Recognition of a Cyanobacterial Globin by a Minibinder

The site on this globin from Cyanobacteriota posed a problem of mixed chemistry. Its helices set leucines and small residues beside lysine, arginine, histidine and tyrosine, so a partner had to cover a hydrophobic surface while accommodating the charged and polar groups around it. All structures and binding outcomes described here were computed, and none was measured in an assay.

Target sequence: MSLNTELLETSFALLRDHKTEFTQHFYHHLFADYPQVKPLFKETQMDKQAAKLFASLVLVVDNLKKTDTLTHALQGLGTRHVKYGVLPEHYPMVGRTLLKAMAIALDEQWTTEFSEAWAEAYATITEIMLDGLEYPAVILDPESALANSPS

Starting binder, 70 residues: QEKTPKEIMKEIYDNADKKINGEMSLEEFKKKVKAIKDPEVKESIRLDFLLDPYLTEKMSEEELEELFKN

Structure prediction before any mutation:
């Protein structure tokens, strides 16, 4: 499966003119809509957090054609997110908020095609990061966890 | 020397934790990173570190750039 790199690059070029607004809306809505993720973030440096978010998107977009390199990086990143307390359910929360923030920042320039391209890209990134975690299905299934408990 | 890319990356991540926790010096950690011979693996680790908000919080940009310099 190949991502639509042209749509991703085109929409991101537009987003560059709105990066402060995008990053502010992202964190605002993420914490308002999903307060349970707030402990995963250090808010004492919010302007630095915003710059890092945007820089991370630049890195992803610039490396879309280096499939093996990006995949290995995202697998490693996914593995470390477990240590940070990130759960698989957190990824869709972030993804929905990312798309919302892009739509708000781009406003009239945001299209259904851009939305579909970013939704597909985020779903692909999530799948790679979760694969890197090597979660056994039993750990992710609450009923299996109860069955393995001695008491 | 048949370590897979995944095994190399895991080892480097464990060493990064040691460096952050003060259990390994920056110079010792640099030595471990520079020993990675596969350029694709090294670039994957570089991208991973730059994408990781925890690592970019705990190590300066200068330290991160120094790690992946040849």
């Amino acid at each position: 499966m190949s991502l639509n790199t042209e749509l991703l690059e085109t929409s991101f070029a537009l987003l560059r003119d709105h990066k402060t607004e995008f990053t502010q809306h992202f964190y605002h809505h993420l914490f308002a809509d999903y307060p349970q993720v707030k402990p995963l973030f250090k808010e004492t440096q919010m302007d630095k957090q915003a710059a890092k978010l945007f820089a991370s998107l630049v890195l992803v977009v610039d490396n879309l054609k280096k499939t093996d390199t990006l995949t290995h990086a995202l697998q490693g990143l996914g593995t470390r997110h477990v240590k940070y307390g990130v759960l698989p359910e957190h990824y869709p929360m972030v993804g929905r908020t990312l798309l919302k923030a892009m739509a708000i920042a781009l406003d009239e320039q945001w299209t259904t095609e851009f939305s579909e391209a970013w939704a597909e890209a985020y779903a692909t990134i999530t799948e790679i990061m979760l694969d890197g975690l090597e979660y056994p299905a039993v750990i992710l299934d609450p009923e299996s966890a109860l069955a393995n408990s001695p008491s | 020397q048949e370590k897979t890319p995944k095994e190399i990356m895991k080892e480097i991540y464990d060493n990064a934790d040691k460096k952050i926790n003060g259990e390994m010096s920056l110079e010792e950690f640099k030595k471990k990173v520079k020993a990675i011979k596969d350029p694709e693996v090294k670039e994957s680790i570089r991208l991973d570190f730059l994408l990781d908000p925890y690592l970019t919080e705990k190590m300066s940009e200068e330290e991160l750039e120094e790690l992946f310099k040849n």

The starting binder rested L47, L50 and L51 of its third helix against the target's L59 and nearby residues. Its D48 and D52 both paired with the target's R80, while D17 and E57 reached the target's K83 and K52, respectively. Each mutant was made by editing the baseline, the best binder up to that point, and was compared with it.

Mutant 1. Given S44D and L55I, predicted binding dropped. Binder S44, in helix 3, had hydrogen-bonded to the backbone of the target's T69, whereas binder L55, in helix 4, only grazed the target's R80 and Y84. No reliable binding arrangement emerged for the mutant. Aspartate may have been a poor substitute because it lacks a hydroxyl donor and brings negative charge toward the target's D68, but the edits were not separated.

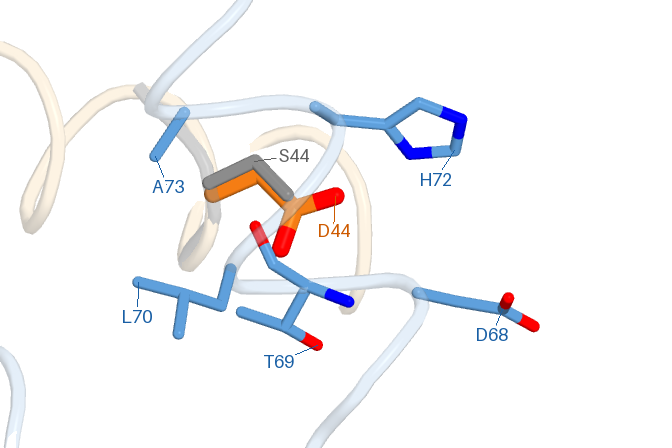
S44D near the target's D68, T69 and H72, with the mutant laid onto the earlier pose; the old side chain is gray, the new one orange and the target's residues blue. The close-ups each come from a single predicted structure, whose polar contacts are dashed; some don't hold up in repeat predictions, and the text doesn't count them.

Mutant 2. The D17P, E57D variant showed a loss in predicted affinity. Binder D17 in helix 1 and E57 in helix 4 had formed salt bridges with the target's K83 and K52. Proline removes a charge and tends to disrupt helices, while aspartate keeps the charge but shortens its reach. Either could have mattered, and the mutant could not be placed on the target with confidence.

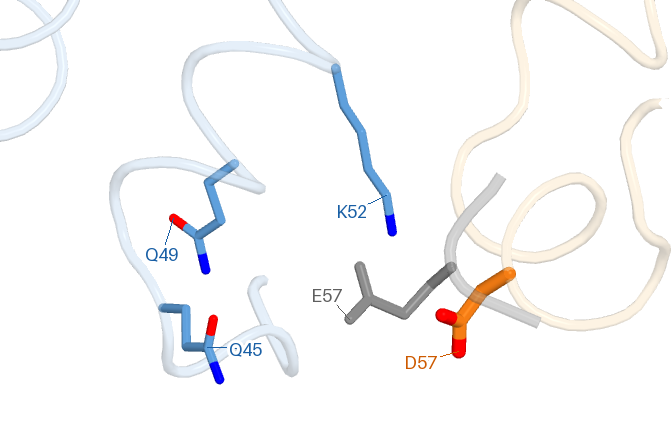
E57D with the target's Q45, Q49 and K52.

Mutant 3. With M9Y and D48S, the binder's predicted affinity increased greatly. Binder Y9, in helix 1, lay against the target's H72, as methionine had. In helix 3, S48 gave up the aspartate's salt bridge to the target's R80, but kept a hydrogen bond to the backbone of target L77 and added one to that of A73. Binder D17 took up a salt bridge with R80. A small hydroxyl plausibly suited this close approach to the target's main chain better than a carboxylate, although the tyrosine may also have contributed. Both edits entered the baseline.

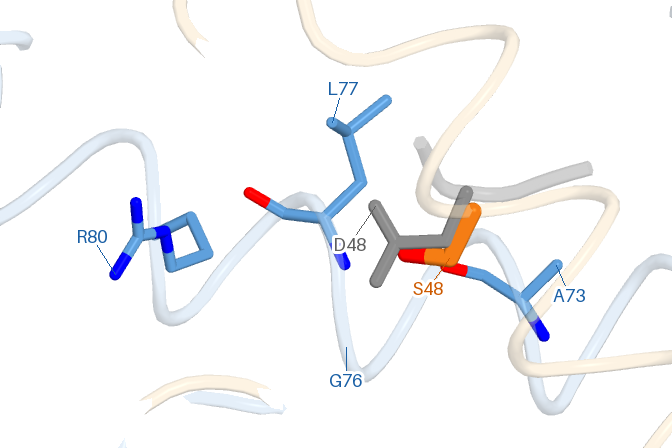
D48S with the target's A73, G76, L77 and R80.

Mutant 4. Predicted binding fell sharply with Y13H and D52Q. Binder Y13, in helix 1, had leaned on the target's R80. Binder D52, in the loop after helix 3, had paired with that arginine, hydrogen-bonded to the target's Y84 and touched its L77. Glutamine cannot form the salt bridge, and histidine offers a smaller ring, so the edits may have weakened two holds on the same arginine. The mutant yielded no dependable pose.

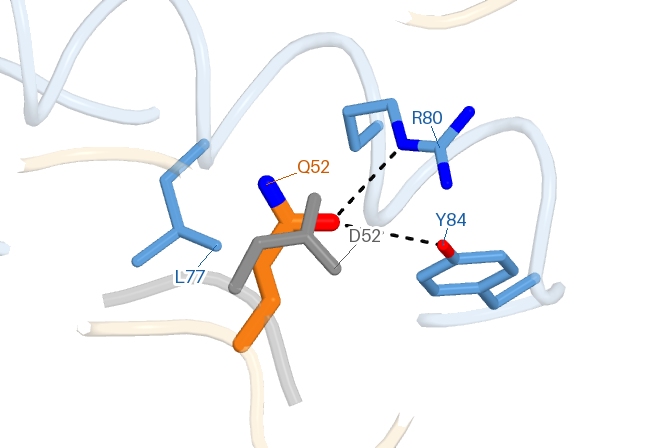
D52Q with the target's L77, R80 and Y84.

Mutant 5. Variant L47K suffered a large loss in computed affinity. The binder's leucine, in helix 3, had nestled among the target's L59, N63, L70 and A73, and with lysine the complex could no longer be modelled confidently. The likely cause was the cost of placing a charged amine in a mostly nonpolar hollow.

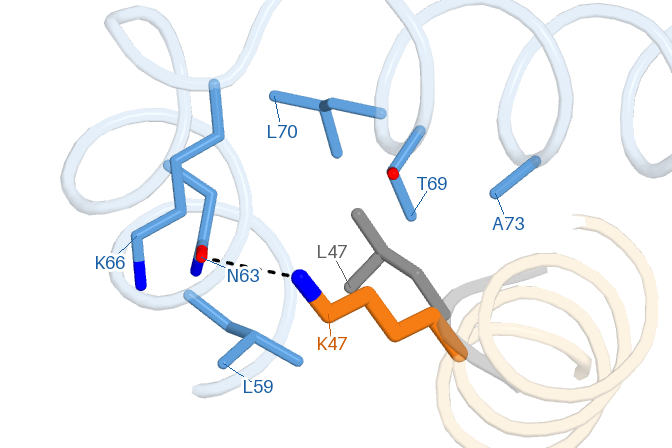
L47K with the target's L59, N63, L70 and A73.

Mutant 6. The K19Y, Y54V variant's predicted affinity increased. Binder position 19, in helix 1, made no lasting target contact as either residue. In helix 4, V54 touched the target's Y84, as tyrosine had. The main differences lay around the target's R80, which lost its salt bridge to binder D17 but gained hydrogen bonds with binder S48 and packing from F49. A smaller residue at 54 may have let the binder settle closer, though neither edit was tested alone. Both were carried forward.

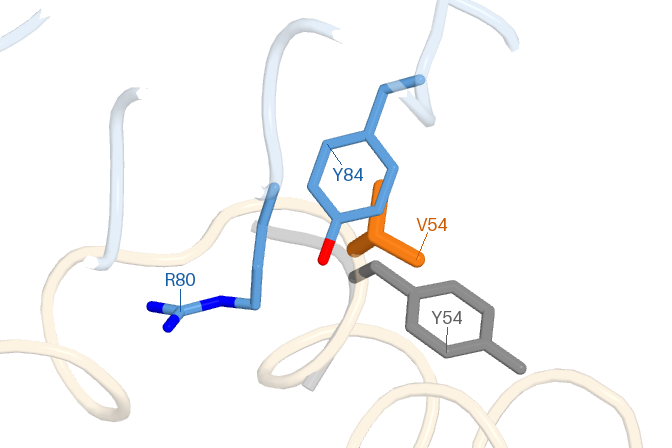
Y54V with the target's R80 and Y84.

Mutant 7. Given S44L and F49V, both in helix 3, modelled binding dropped steeply. Binder L44 traded the serine's hydrogen bond for packing against the target's T69, H72 and A73, while V49 lost the phenylalanine's contact with target R80. Binder S48 also lost its bonds to the backbone of target A73 and L77. The bulkier leucine may have propped the helices apart, and its new packing evidently did not offset the combined losses.

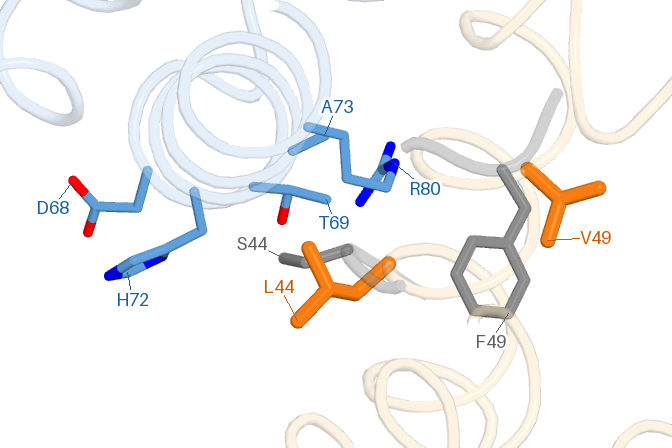
S44L and F49V with the target's T69, H72, A73 and R80.

Mutant 8. Variant L51I showed a loss in predicted affinity. At this helix 3 position, isoleucine still met the target's S56, L59 and L77, and a backbone hydrogen bond to S56 appeared. Elsewhere, binder Y9 gained a hydrogen bond to target H72 and D17 regained its bridge to R80. However, binder S48 and F49 let go of that arginine, and binder E40 came near the like-charged target D68. Branching closer to the backbone apparently shifted the fit, suggesting that shape mattered here as well as hydrophobicity.

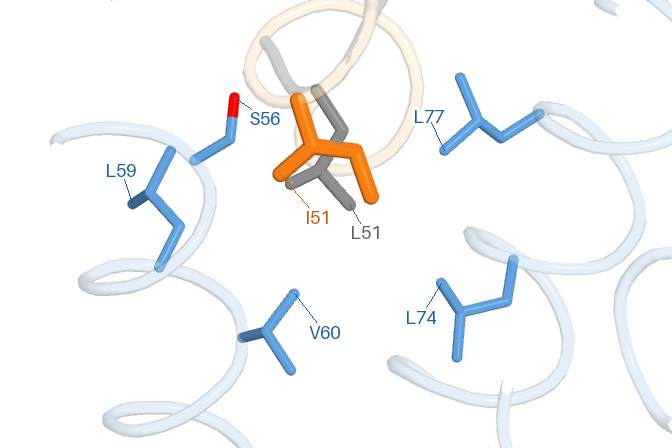
L51I with the target's S56, L59 and L77.

Mutant 9. With L51K and D52E, computed affinity decreased greatly. Lysine brought a charge to the spot where binder L51 had covered the target's L59 and L77. Glutamate lengthened the binder's acid that had engaged target R80 and Y84. No trustworthy pose was found, and the cost could not be divided between the misplaced charge and the altered reach.

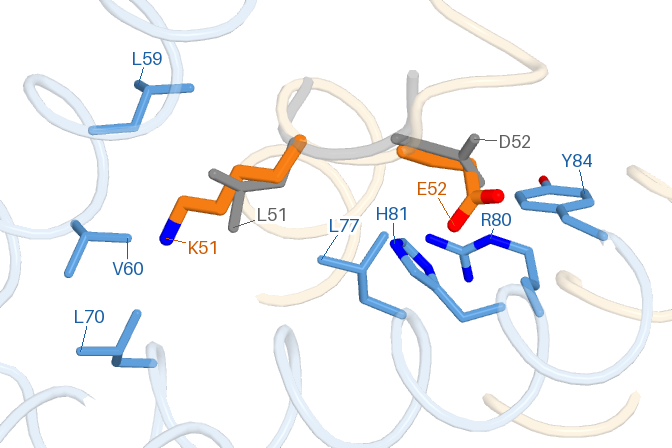
L51K and D52E with the target's L59, L77, R80 and Y84, the mutant laid onto the earlier pose.

Mutant 10. Predicted binding dropped heavily with E43N and P53L. Binder position 43, in helix 3, only brushed the target's T69 before and after. Binder P53, at the start of helix 4, had touched the target's H81 and made a backbone hydrogen bond with its K52, whereas leucine held no stable contact. The binder shifted on the target, and its V54 left target Y84. Proline's rigidity may have organized this turn, although its effect was not isolated.

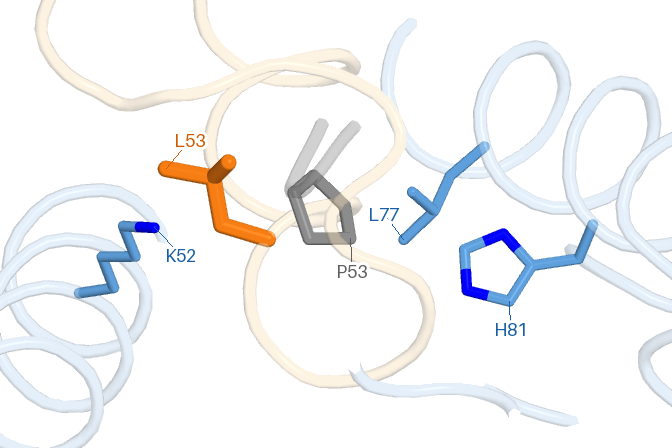
P53L with the target's K52, L77 and H81.

Mutant 11. The Y13I, F49N variant showed a large loss in modelled affinity. Both binder rings had rested on the target's R80, with Y13 also covering its G76. Flat aromatic faces pack well against arginine in a way that isoleucine and asparagine cannot match. Removing both may explain why the mutant's placement became uncertain.

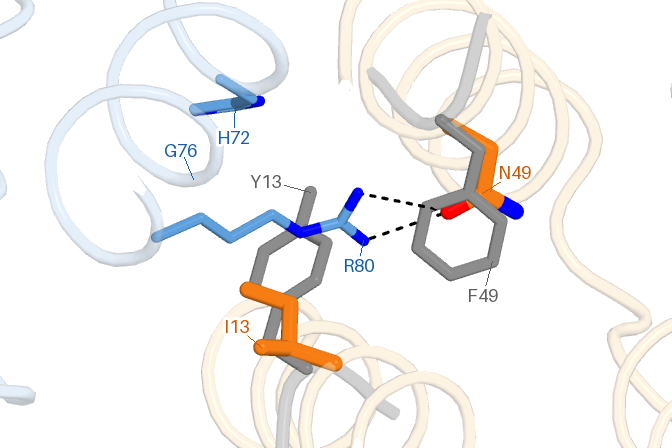
Y13I and F49N with the target's H72, G76 and R80.

Mutant 12. With S48D and V54Y, which restored two starting residues, predicted affinity decreased markedly. Binder D48 regained a salt bridge with the target's R80 but lacked the serine's bonds to the backbone of target A73 and L77. Binder Y54 still touched target Y84, while F49 came away from R80, which instead hydrogen-bonded to binder Y13. The result agreed with mutants 3 and 6 in favoring the smaller residues, without showing which counted more.

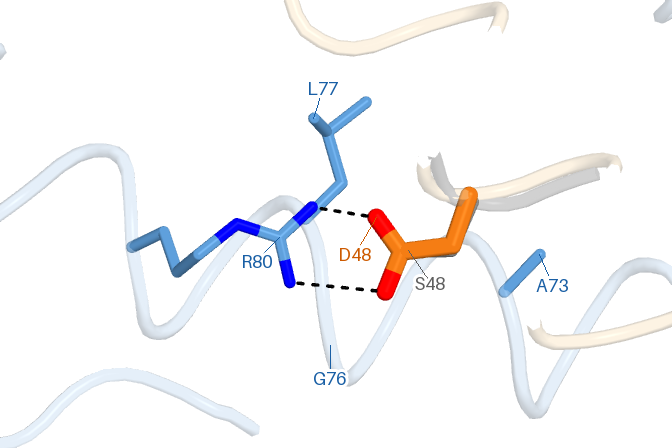
S48D with the target's A73, G76, L77 and R80.

Mutant 13. Given S44Y and F49L, computed binding fell sharply. Binder Y44 lost the bond to the backbone of target T69 and lay against target H72, apparently displacing binder Y9. Binder L49 did not keep the contact with target R80, and a new salt bridge from binder E43 to target K66 failed to compensate. As in mutant 7, bulk at 44 came together with loss of the ring at 49, so either could have been responsible.

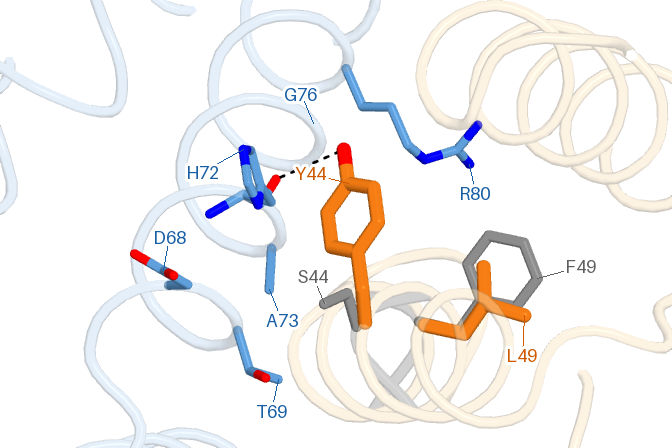
S44Y and F49L with the target's T69, H72 and R80.

Mutant 14. Variant L26K showed a gain in predicted affinity. Neither residue at this position in the binder's helix 2 made sustained contact with the target. Elsewhere, binder T56 gained a hydrogen bond to target K52, and binder P53 lost its packing on target H81. The effect was presumably indirect, and the contacts did not explain it. K26 joined the baseline.

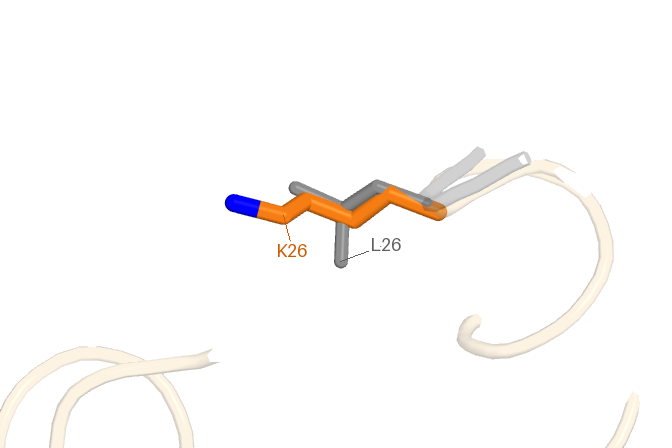
L26K, with no target residue close enough to be drawn.

Mutant 15. The Y13K, T56G variant's modelled affinity decreased greatly. Binder K13 touched the target's T79 in place of G76 and R80. In helix 4, binder G56 lost the threonine's hydrogen bond to target K52, and the neighboring binder E57 lost its salt bridge to the same lysine. A positive charge near the arginine and a helix loosened by glycine were both plausible causes.

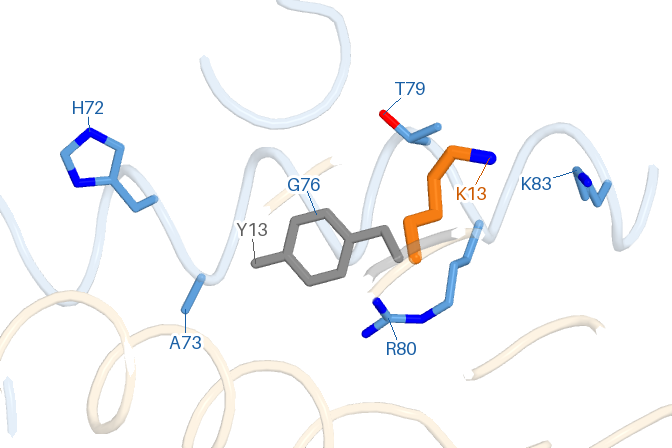
Y13K with the target's G76, T79 and R80.

Mutant 16. Predicted binding dropped steeply with V54Y and T56S. Binder Y54 kept contact with the target's Y84, but binder S56, despite its hydroxyl, did not hold target K52. Binder S44 and S48 each lost a hydrogen bond, to target T69 and R80 respectively, and binder E57 approached the like-charged target E43. Tyrosine at 54 had again accompanied a poorer fit around the arginine, though again alongside another edit.

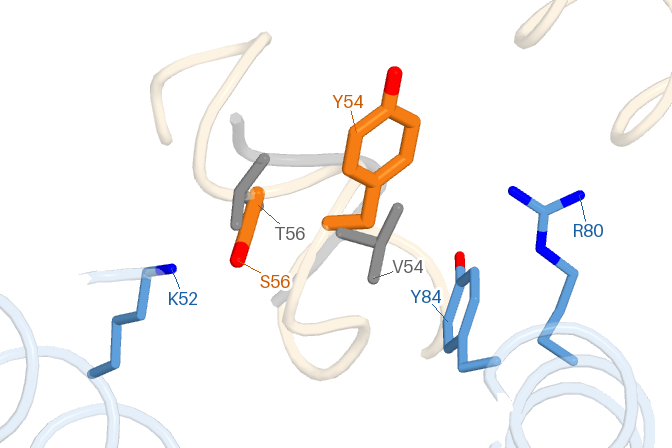
V54Y and T56S with the target's K52, R80 and Y84.

Mutant 17. Variant Y13F showed essentially no change in predicted affinity. The binder's phenylalanine covered the target's G76 and R80 as tyrosine had, and the only difference elsewhere was that binder E57 drew near target E43. The hydroxyl therefore seemed dispensable as long as the ring remained. The baseline kept Y13.

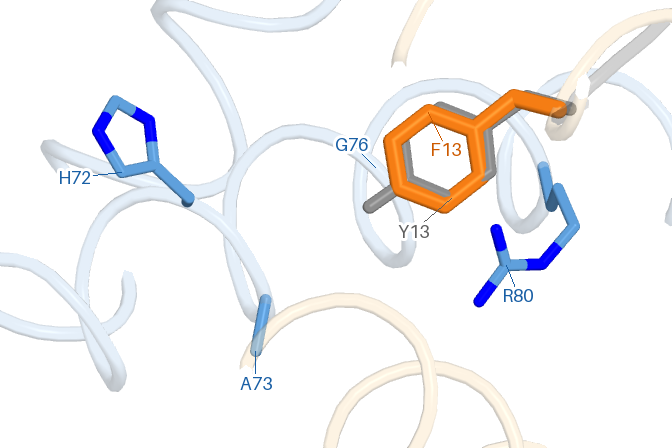
Y13F with the target's G76 and R80.

The best design overall was mutant 14, carrying M9Y, K19Y, L26K, D48S and Y54V. It was predicted to bind far better than the starting binder, and its interface was modelled with confidence.

Final binder: QEKTPKEIYKEIYDNADKYINGEMSKEEFKKKVKAIKDPEVKESIRLSFLLDPVLTEKMSEEELEELFKN

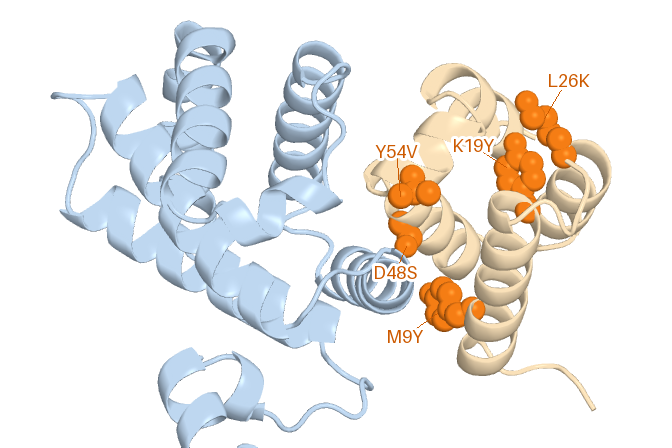
The final complex, with the target pale blue, the binder pale orange and the side chains that differ from the start as orange spheres.

For this target, the predictions favored a nonpolar center flanked by small hydrogen-bonding groups. The clearest preferences, drawn from single edits, were for leucine at binder positions 47 and 51, over the target's L59, L70, A73 and L77. Lysine at 47 and even isoleucine at 51 were disfavored. Serines at binder 44 and 48 appeared to suit the close approach to the target's backbone at T69, A73 and L77.

Around the target's R80, the predictions favored aromatic rings at binder 13 and 49, with tyrosine or phenylalanine serving at 13, and an aspartate at 52 that also reached target Y84. At the margins, the favored design set Y9 against target H72, V54 against Y84, D17 against K83, and T56 and E57 against K52, with E57 also reaching target K48. It kept proline at binder 53 and gained indirectly from lysine at 26. Although most of the evidence came from paired edits, the predictions argued against charge in the nonpolar center, acids or bulk at binder 44, aspartate at 48, tyrosine at 54 and loss of the rings beside the arginine.